# Side-chain edits to a minibinder for a Vigna radiata lipid transfer protein

The target is phosphatidylglycerol/phosphatidylinositol transfer protein DDB_G0282179 isoform X2, from Vigna radiata var. radiata.

Target sequence, possibly a single domain: MEILSSKFFFFSTLCLLCAFTNAAEIRYCDENADYEVSVKGVEISPDPPVRGQPVTMSIDANTVDKLSNAKLVIGVVISGAYIPIETHDLCEVTSCPVSGGDFVITYSPVLFQIYPPARYTVQMKLLDGNNQLTCFEFDFTLALTWVV

Starting minibinder: NPDPNLNPAEQAADHDFRILLDTLLAPRRAGDREMFEAFAREARKALARHPFESPIRRRLIAVLNQ

Folding the sequences together gives this model.
Amino acid sequence: MEILSSKFFFFSTLCLLCAFTNAAEIRYCDENADYEVSVKGVEISPDPPVRGQPVTMSIDANTVDKLSNAKLVIGVVISGAYIPIETHDLCEVTSCPVSGGDFVITYSPVLFQIYPPARYTVQMKLLDGNNQLTCFEFDFTLALTWVV
Amino acid sequence: NPDPNLNPAEQAADHDFRILLDTLLAPRRAGDREMFEAFAREARKALARHPFESPIRRRLIAVLNQ
Repeated sequence: MEILSSKFFFFSTLCLLCAFTNAAEIRYCDENADYEVSVKGVEISPDPPVRGQPVTMSIDANTVDKLSNAKLVIGVVISGAYIPIETHDLCEVTSCPVSGGDFVITYSPVLFQIYPPARYTVQMKLLDGNNQLTCFEFDFTLALTWVV
Repeated sequence: NPDPNLNPAEQAADHDFRILLDTLLAPRRAGDREMFEAFAREARKALARHPFESPIRRRLIAVLNQ
């Protein structure tokens, strides 16, 4: 009776699935810039997103200095042109106050049905007045329907 | 700036029209026919659902008819 072997096998399978998250690779808008905020990764759930359905974008970030009045500016790049979509106060999309160190931005839009299925580039900026704290991009594929 | 002569549902649709207008011009300028037609199809659906009058709505129709 090898009950421990069955439990260990299922536990190992679950841990393996946790290790293969669909994190999107990010690119900084200027790889030579000395941004005050660094971005370690973006997780998109579901991936691919389905238009007309909620999607959650979780951004793992780090800040050198405290952030108090920053704004998250979100847009898409279409055929080489930046199109602004939304602006949020940072405290609407993260827990404030944001002290120096690691923090997470959670952005959970319902994707507009006006976006056709395609591969898109999302650009995000953190602004504090005229100071651009970071600017980064990532790609995602927008699907017609939810895959069960 | 939302158009104050529109109700909230019309203001939301007018915001979508502005996004569609801005997103159509980029693929047109780039000669990206596939992306332009994809957005044009969505724009025509949105126009049919929301037949109110606005400057943005008229501008979108004009771009689609070029």

All structures and binding changes here are computed predictions, not laboratory measurements.

## Asp32Thr

The binder's Asp32 sits in a loop and hydrogen-bonds to the target's Ser79. Replacing it with threonine is predicted to be damaging, so the starting design remains the running best. The mutant cannot be placed on the target with confidence, which leaves its contacts unknown. A neutral, branched side chain may be a poor substitute for the charge or shape of aspartate.

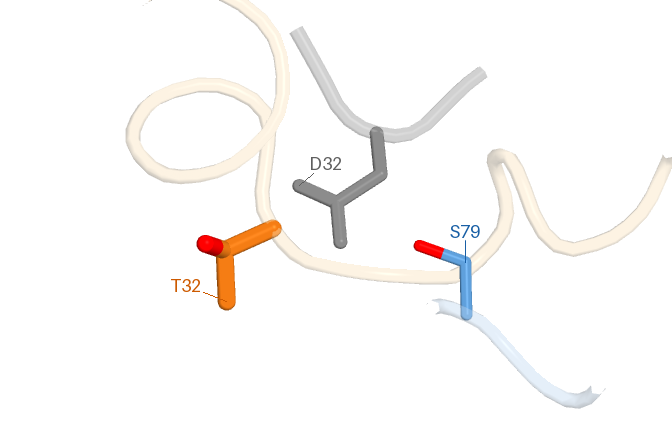
Asp32Thr laid onto the earlier design's pose, with the old side chain in gray, the new one in orange and target Ser79 in blue. The close-ups each come from a single predicted structure, whose polar contacts are dashed; the text counts only contacts that most of the models share.

## Phe39Trp

Phe39, in the binder's second helix, rests against Ile78, Tyr115, Pro116 and Tyr120 of the target. With tryptophan here, predicted binding is improved, and the mutant becomes the running best. Trp39 meets the same residues, and its larger ring probably covers this hydrophobic, partly aromatic patch more fully. The gain comes although binder Asp16 loses contact with target Ile114 and binder Asp32 loses its hydrogen bond to target Ser79.

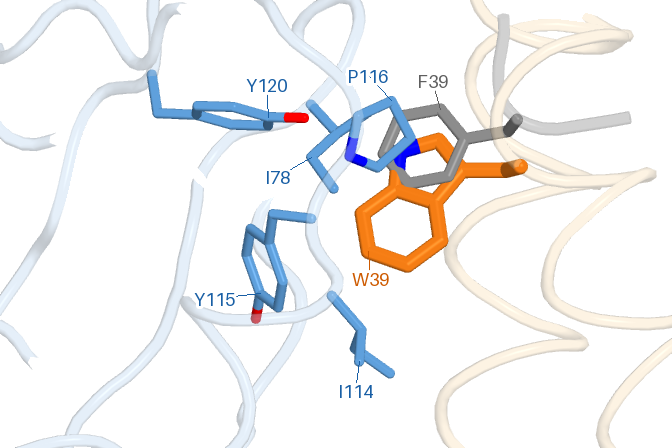
Phe39Trp among target Ile78, Ile114, Tyr115, Pro116 and Tyr120.

## Phe17Met

This edit puts flexible methionine in place of Phe17, a residue of the binder's first helix with no steady target contact. Predicted binding is essentially unchanged, and the edit is not kept. Methionine finds no lasting partner either, suggesting that this position contributes little to the interface.

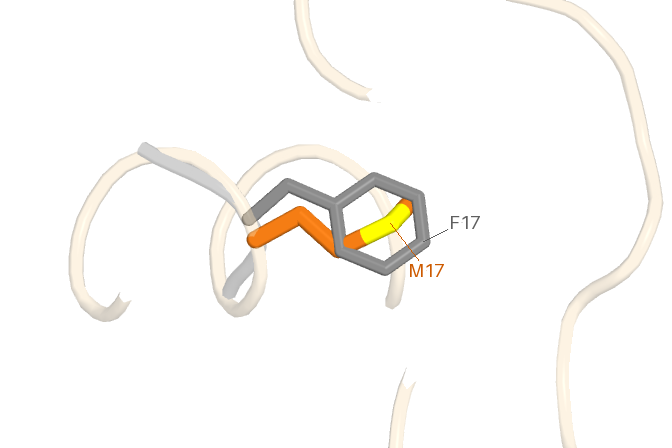
Phe17Met, with no target residue near enough to draw.

## Pro27Thr

Pro27, in the binder's first helix, lies against target Ser79. Predicted affinity rises sharply with threonine, and the edit joins Trp39 in the running best.

Thr27 only grazes target Ile78 and Ser79, but contacts shift elsewhere. Binder Asp32 recovers its hydrogen bond to target Ser79, and binder Asp16 returns to target Ile114. Meanwhile, binder Thr23 leaves target Ile83, and binder Lys45 comes near the similarly charged target Arg51. Proline cannot donate a helical backbone hydrogen bond, so removing it may relax the helix and help seat the nearby loop.

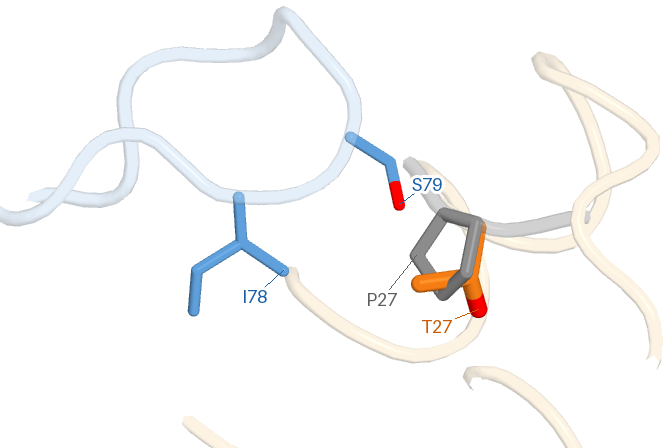
Pro27Thr beside target Ile78 and Ser79.

## Leu20Met

Leu20, also in the binder's first helix, touches target Ile114. The change to unbranched methionine is favored by the calculation and is carried forward with Thr27 and Trp39. Met20 still touches Ile114, while binder Arg18 gains a hydrogen bond to the backbone of target Pro84 and binder Met35 reaches target Ala118. The benefit may come from a small adjustment in how the binder sits, since the contact at position 20 does not itself explain it.

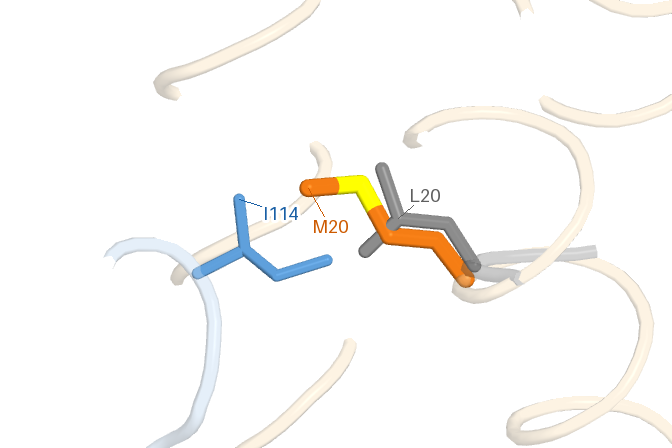
Leu20Met next to target Ile114.

## Ala46Phe

Ala46, in the binder's second helix, has no consistent contact with the target. A much larger phenylalanine is predicted to be tolerated, without a gain, and alanine stays. The ring does reach target Ile114, but extra hydrophobic contact on a residue the binder already touches appears to add little.

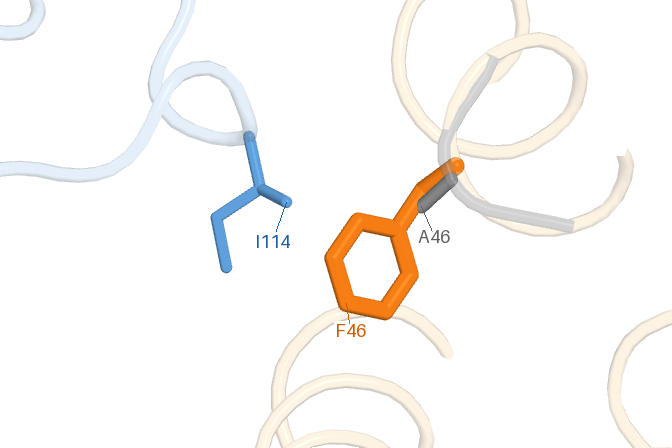
Ala46Phe with target Ile114.

## Glu37Ala

This mutant removes the negative charge of Glu37, a second-helix binder residue without a stable partner on the target. Predicted affinity holds about level, so the running best stands. Alanine makes no steady contact either, and the charge seems dispensable for recognition.

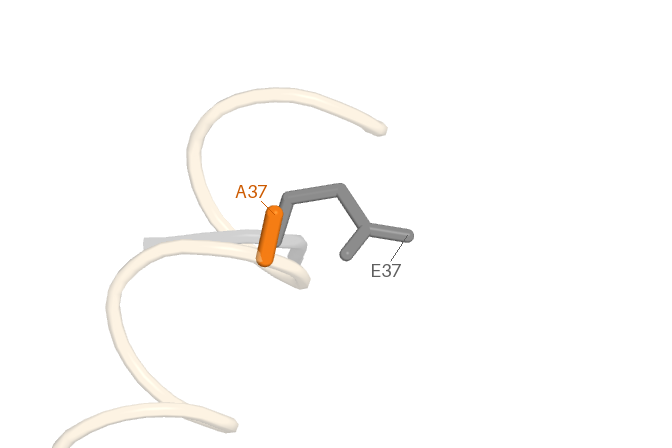
Glu37Ala, with no target residue in drawing range.

## Thr23Ala

Thr23, in the binder's first helix, leans on target Ile78. Trimming it to alanine is neither favored nor disfavored by the calculation, and threonine is retained. Ala23 still touches Ile78, so a methyl group may be enough here. The hydrogen bond between binder Asp32 and target Ser79 disappears at no evident cost.

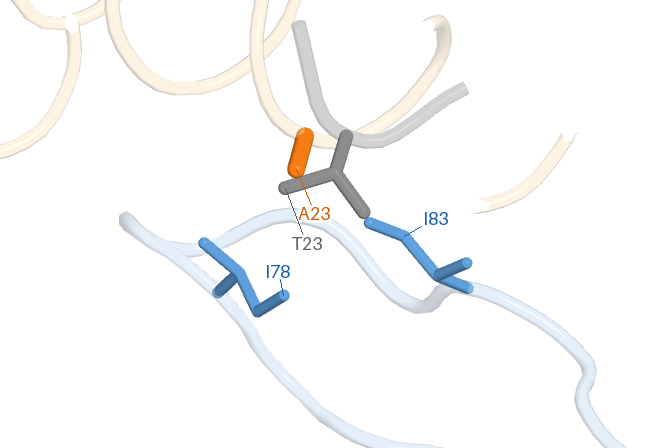
Thr23Ala near target Ile78 and Ile83.

## Arg49Glu

This edit reverses the charge of Arg49, which sits in the binder's second helix and has no persistent target contact. The reversal leaves predicted binding about the same and is not adopted. Glu49 also lacks a partner, which probably explains why the sign of the charge matters so little.

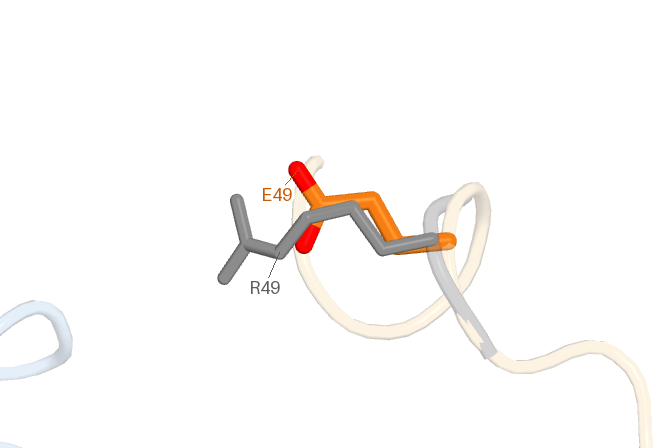
Arg49Glu, with no target residue close enough to show.

## Ala38Lys

Ala38, in the binder's second helix, touches target Pro116. A long, positively charged lysine is predicted to be tolerated but no better, and the running best keeps alanine. Lys38 holds the Pro116 contact and adds a hydrogen bond to the backbone of target Pro117. The cost of ordering the side chain and drawing it out of water may cancel that bond's value.

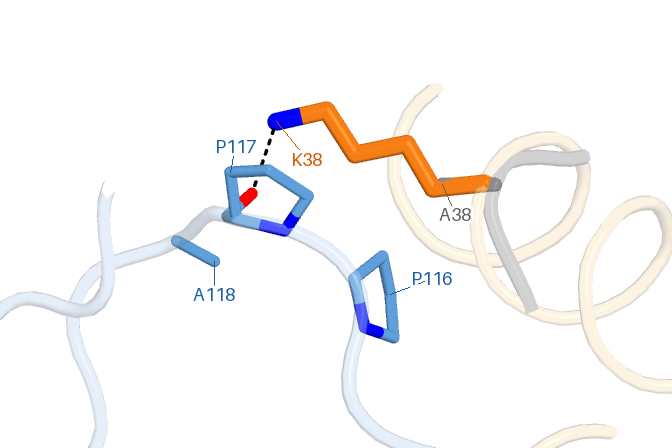
Ala38Lys alongside target Pro116, Pro117 and Ala118.

## Trp39Phe

With Met20 and Thr27 in place, this mutant restores phenylalanine at binder position 39, where tryptophan contacts target Ile78, Tyr115, Pro116 and Tyr120. Predicted affinity falls, and Trp39 stays. The smaller ring loses Tyr115 while keeping the other partners. Phenylalanine does reach Tyr115 in the starting design, so the advantage of tryptophan in both settings more likely reflects overall coverage of the patch than that contact alone.

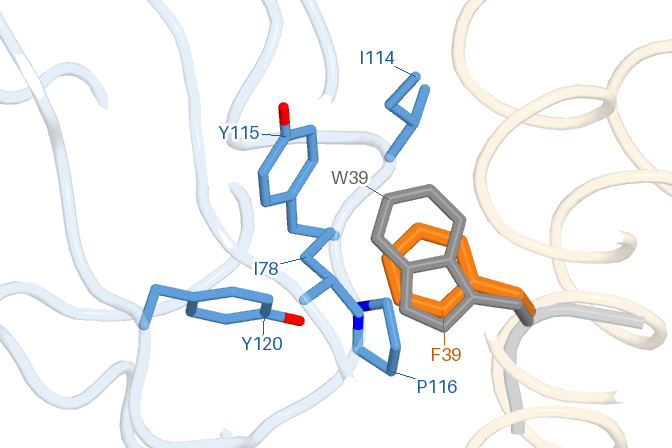
Trp39Phe among target Ile78, Ile114, Tyr115, Pro116 and Tyr120.

## Arg18Leu

Arg18, in the binder's first helix, hydrogen-bonds to the backbone of target Pro84. With leucine in its place, predicted binding is practically unchanged, and the edit is set aside. The leucine side chain cannot form that bond and makes no steady target contact, implying that the bond is worth little, perhaps because water can replace it.

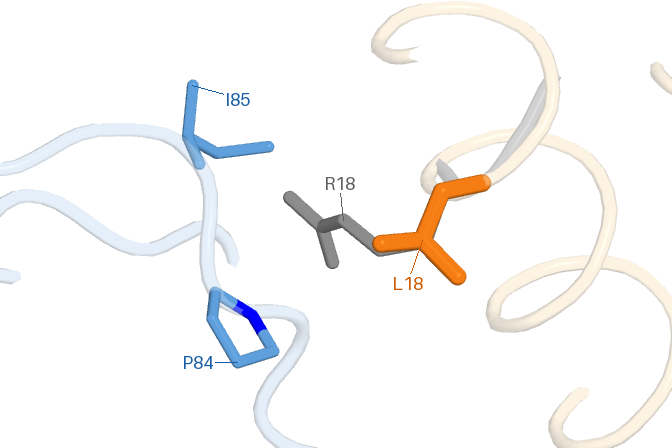
Arg18Leu near target Pro84 and Ile85.

## Asp22Glu

Asp22, in the binder's first helix, lies against target Ile83, and glutamate lengthens it by a methylene group while keeping the charge. The calculation shows no real preference, so aspartate remains. Glu22 touches the same isoleucine, suggesting that this contact does not depend on exact side-chain length.

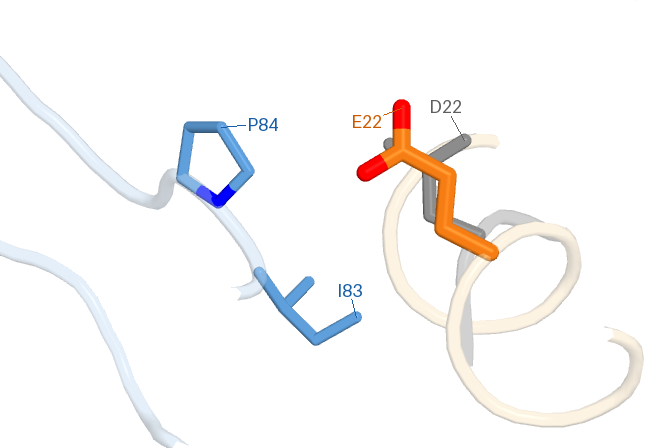
Asp22Glu beside target Ile83 and Pro84.

## Met20Thr

The binder's Met20 contacts target Ile114, and this edit makes it a shorter, more polar threonine. Predicted affinity barely moves, and the running best keeps methionine. Thr20 has no steady target contact, so the earlier gain from methionine is unlikely to rest on touching Ile114. Removing an awkwardly fitting leucine could account for both results, though the contacts do not establish this.

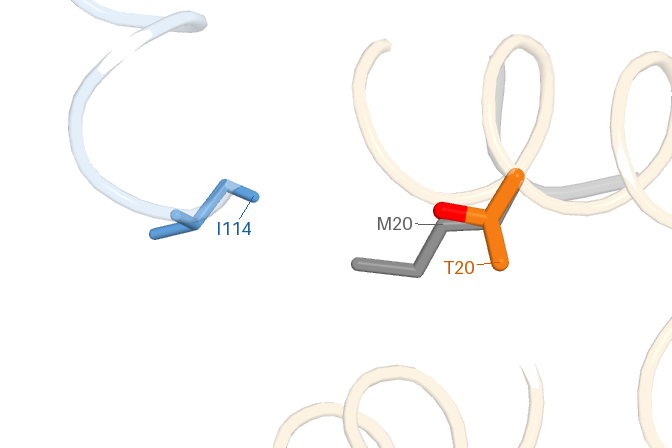
Met20Thr with target Ile114.

## Asp32Arg

In the running best, the binder's loop residue Asp32 hydrogen-bonds to target Ser79. Arginine, longer and opposite in charge, is strongly disfavored by the calculation and is rejected. The binder adopts a different pose, with Arg32 against target Leu111. Its bulk, its charge or both may be incompatible with the loop's former seat beside Ser79.

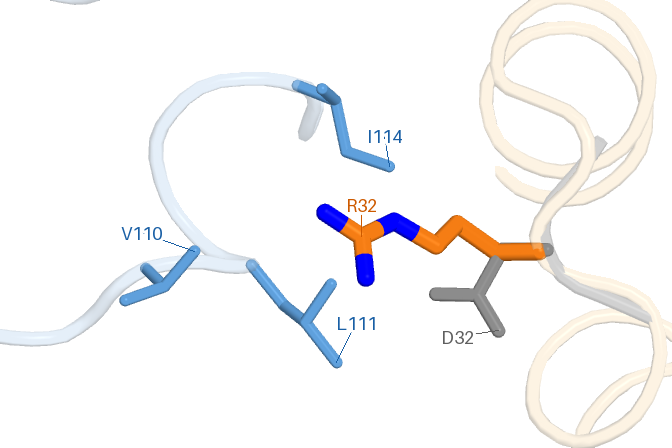
Asp32Arg with the old binder laid onto the new pose, near target Val110, Leu111 and Ile114.

## Glu42Arg

Glu42, in the binder's second helix, forms a salt bridge with target Arg51 and touches target Pro116. Reversing its charge with arginine is predicted to be tolerated, with no advantage, so glutamate stays. Arg42 loses the salt bridge but keeps the Pro116 contact. The ion pair seems to contribute little, and the aliphatic stem of either residue may serve against the proline.

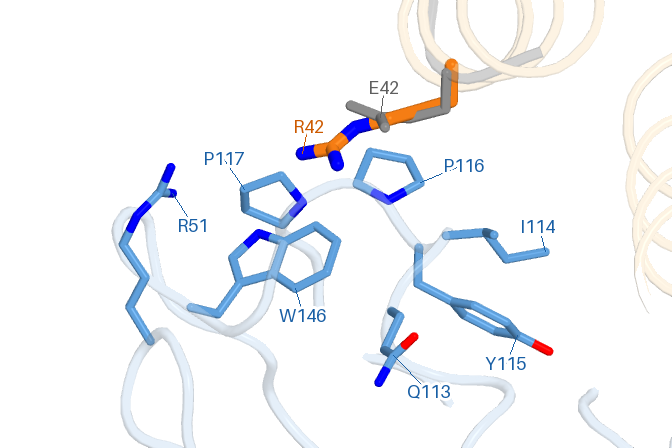
Glu42Arg with target residues including Arg51, Ile114, Pro116 and Trp146.

## Ala38Met

This mutant places a longer hydrophobic side chain at binder Ala38, which touches target Pro116. Predicted binding is about unchanged, and the edit is not carried forward. Met38 contacts Pro116 and gains no other partner. Together with the lysine mutant, this suggests that the position has room for a long side chain but little to offer one.

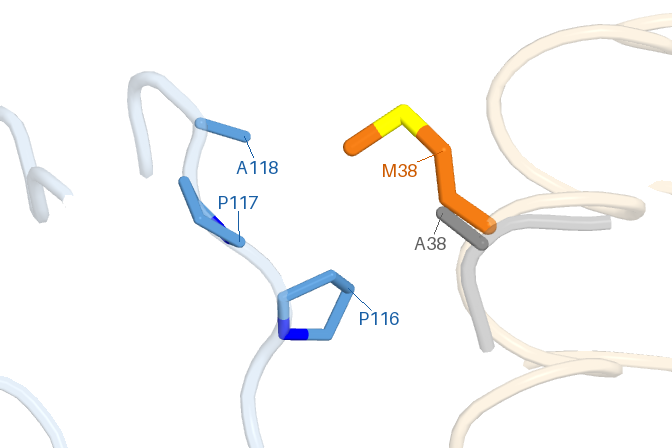
Ala38Met alongside target Pro116, Pro117 and Ala118.

## Asp32Ser

Here small, neutral serine replaces binder Asp32, the hydrogen-bond partner of target Ser79. Predicted binding is greatly reduced, and aspartate is retained. Ser32 still hydrogen-bonds to Ser79, while binder Met35 loses contact with target Ala118. A bond to Ser79 is therefore not sufficient. Since threonine and arginine are also disfavored, the carboxylate's charge or geometry may help organize the loop and the adjoining helix.

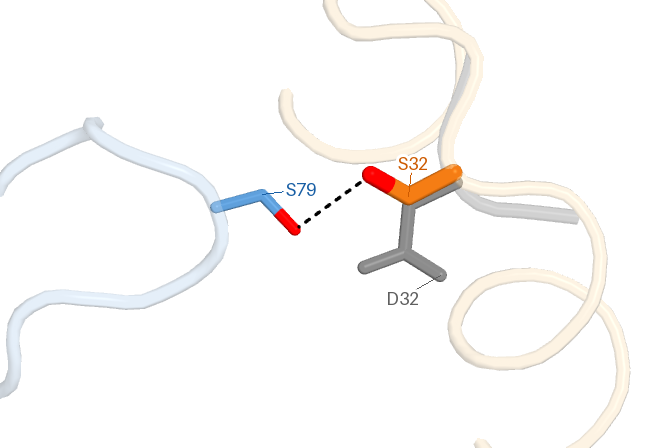
Asp32Ser beside target Ser79.

## Leu20Met, Pro27Thr and Phe39Trp together

The best design overall carries these three edits. Its predicted binding is much improved over the start, and its interface is modelled with confidence.

Final minibinder: NPDPNLNPAEQAADHDFRIMLDTLLATRRAGDREMFEAWAREARKALARHPFESPIRRRLIAVLNQ

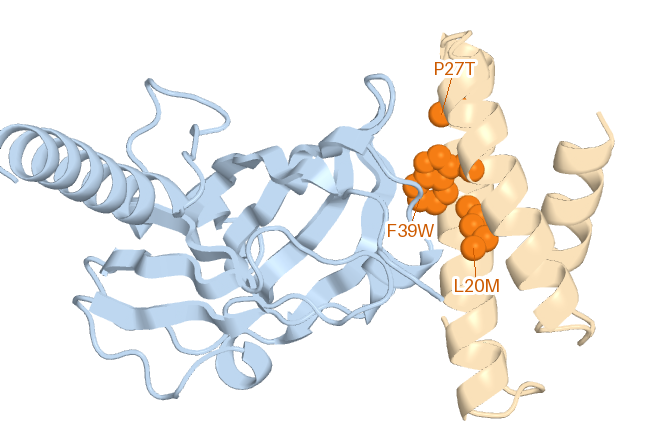
The whole final complex, with the target in pale blue, the binder in pale orange and the side chains changed by Leu20Met, Pro27Thr and Phe39Trp as orange spheres.

## What this target wants from a binder

The predictions favor a large aromatic side chain at binder position 39, with tryptophan preferred to phenylalanine against target Ile78, Tyr115, Pro116 and Tyr120. Near target Ser79, they favor aspartate at binder position 32 and, strongly, threonine over proline at 27. Both preferences may have more to do with the shape of the helix and loop than with direct contact. At position 20, methionine is favored over leucine, though threonine does about as well as methionine.

In the final model, the binder's first helix also lays Asp16 against target Ile114 and Ile19 against target Ile85 and Ile114, while its His15 hydrogen-bonds to the backbone of target Ile85. These binder positions are untested, so their needs are unknown. Binder positions 18, 22, 23, 38 and 42 touch the target but accept the substitutes tried, as do the noncontacting 17, 37, 46 and 49.

The calculations give little reward for backbone hydrogen bonds to target Pro84 or Pro117, a salt bridge to target Arg51, or more bulk against target Ile114. The binder residues they argue against are leucine at 20, proline at 27, phenylalanine at 39, and threonine, arginine or serine at 32, even where the hydrogen bond to target Ser79 survives.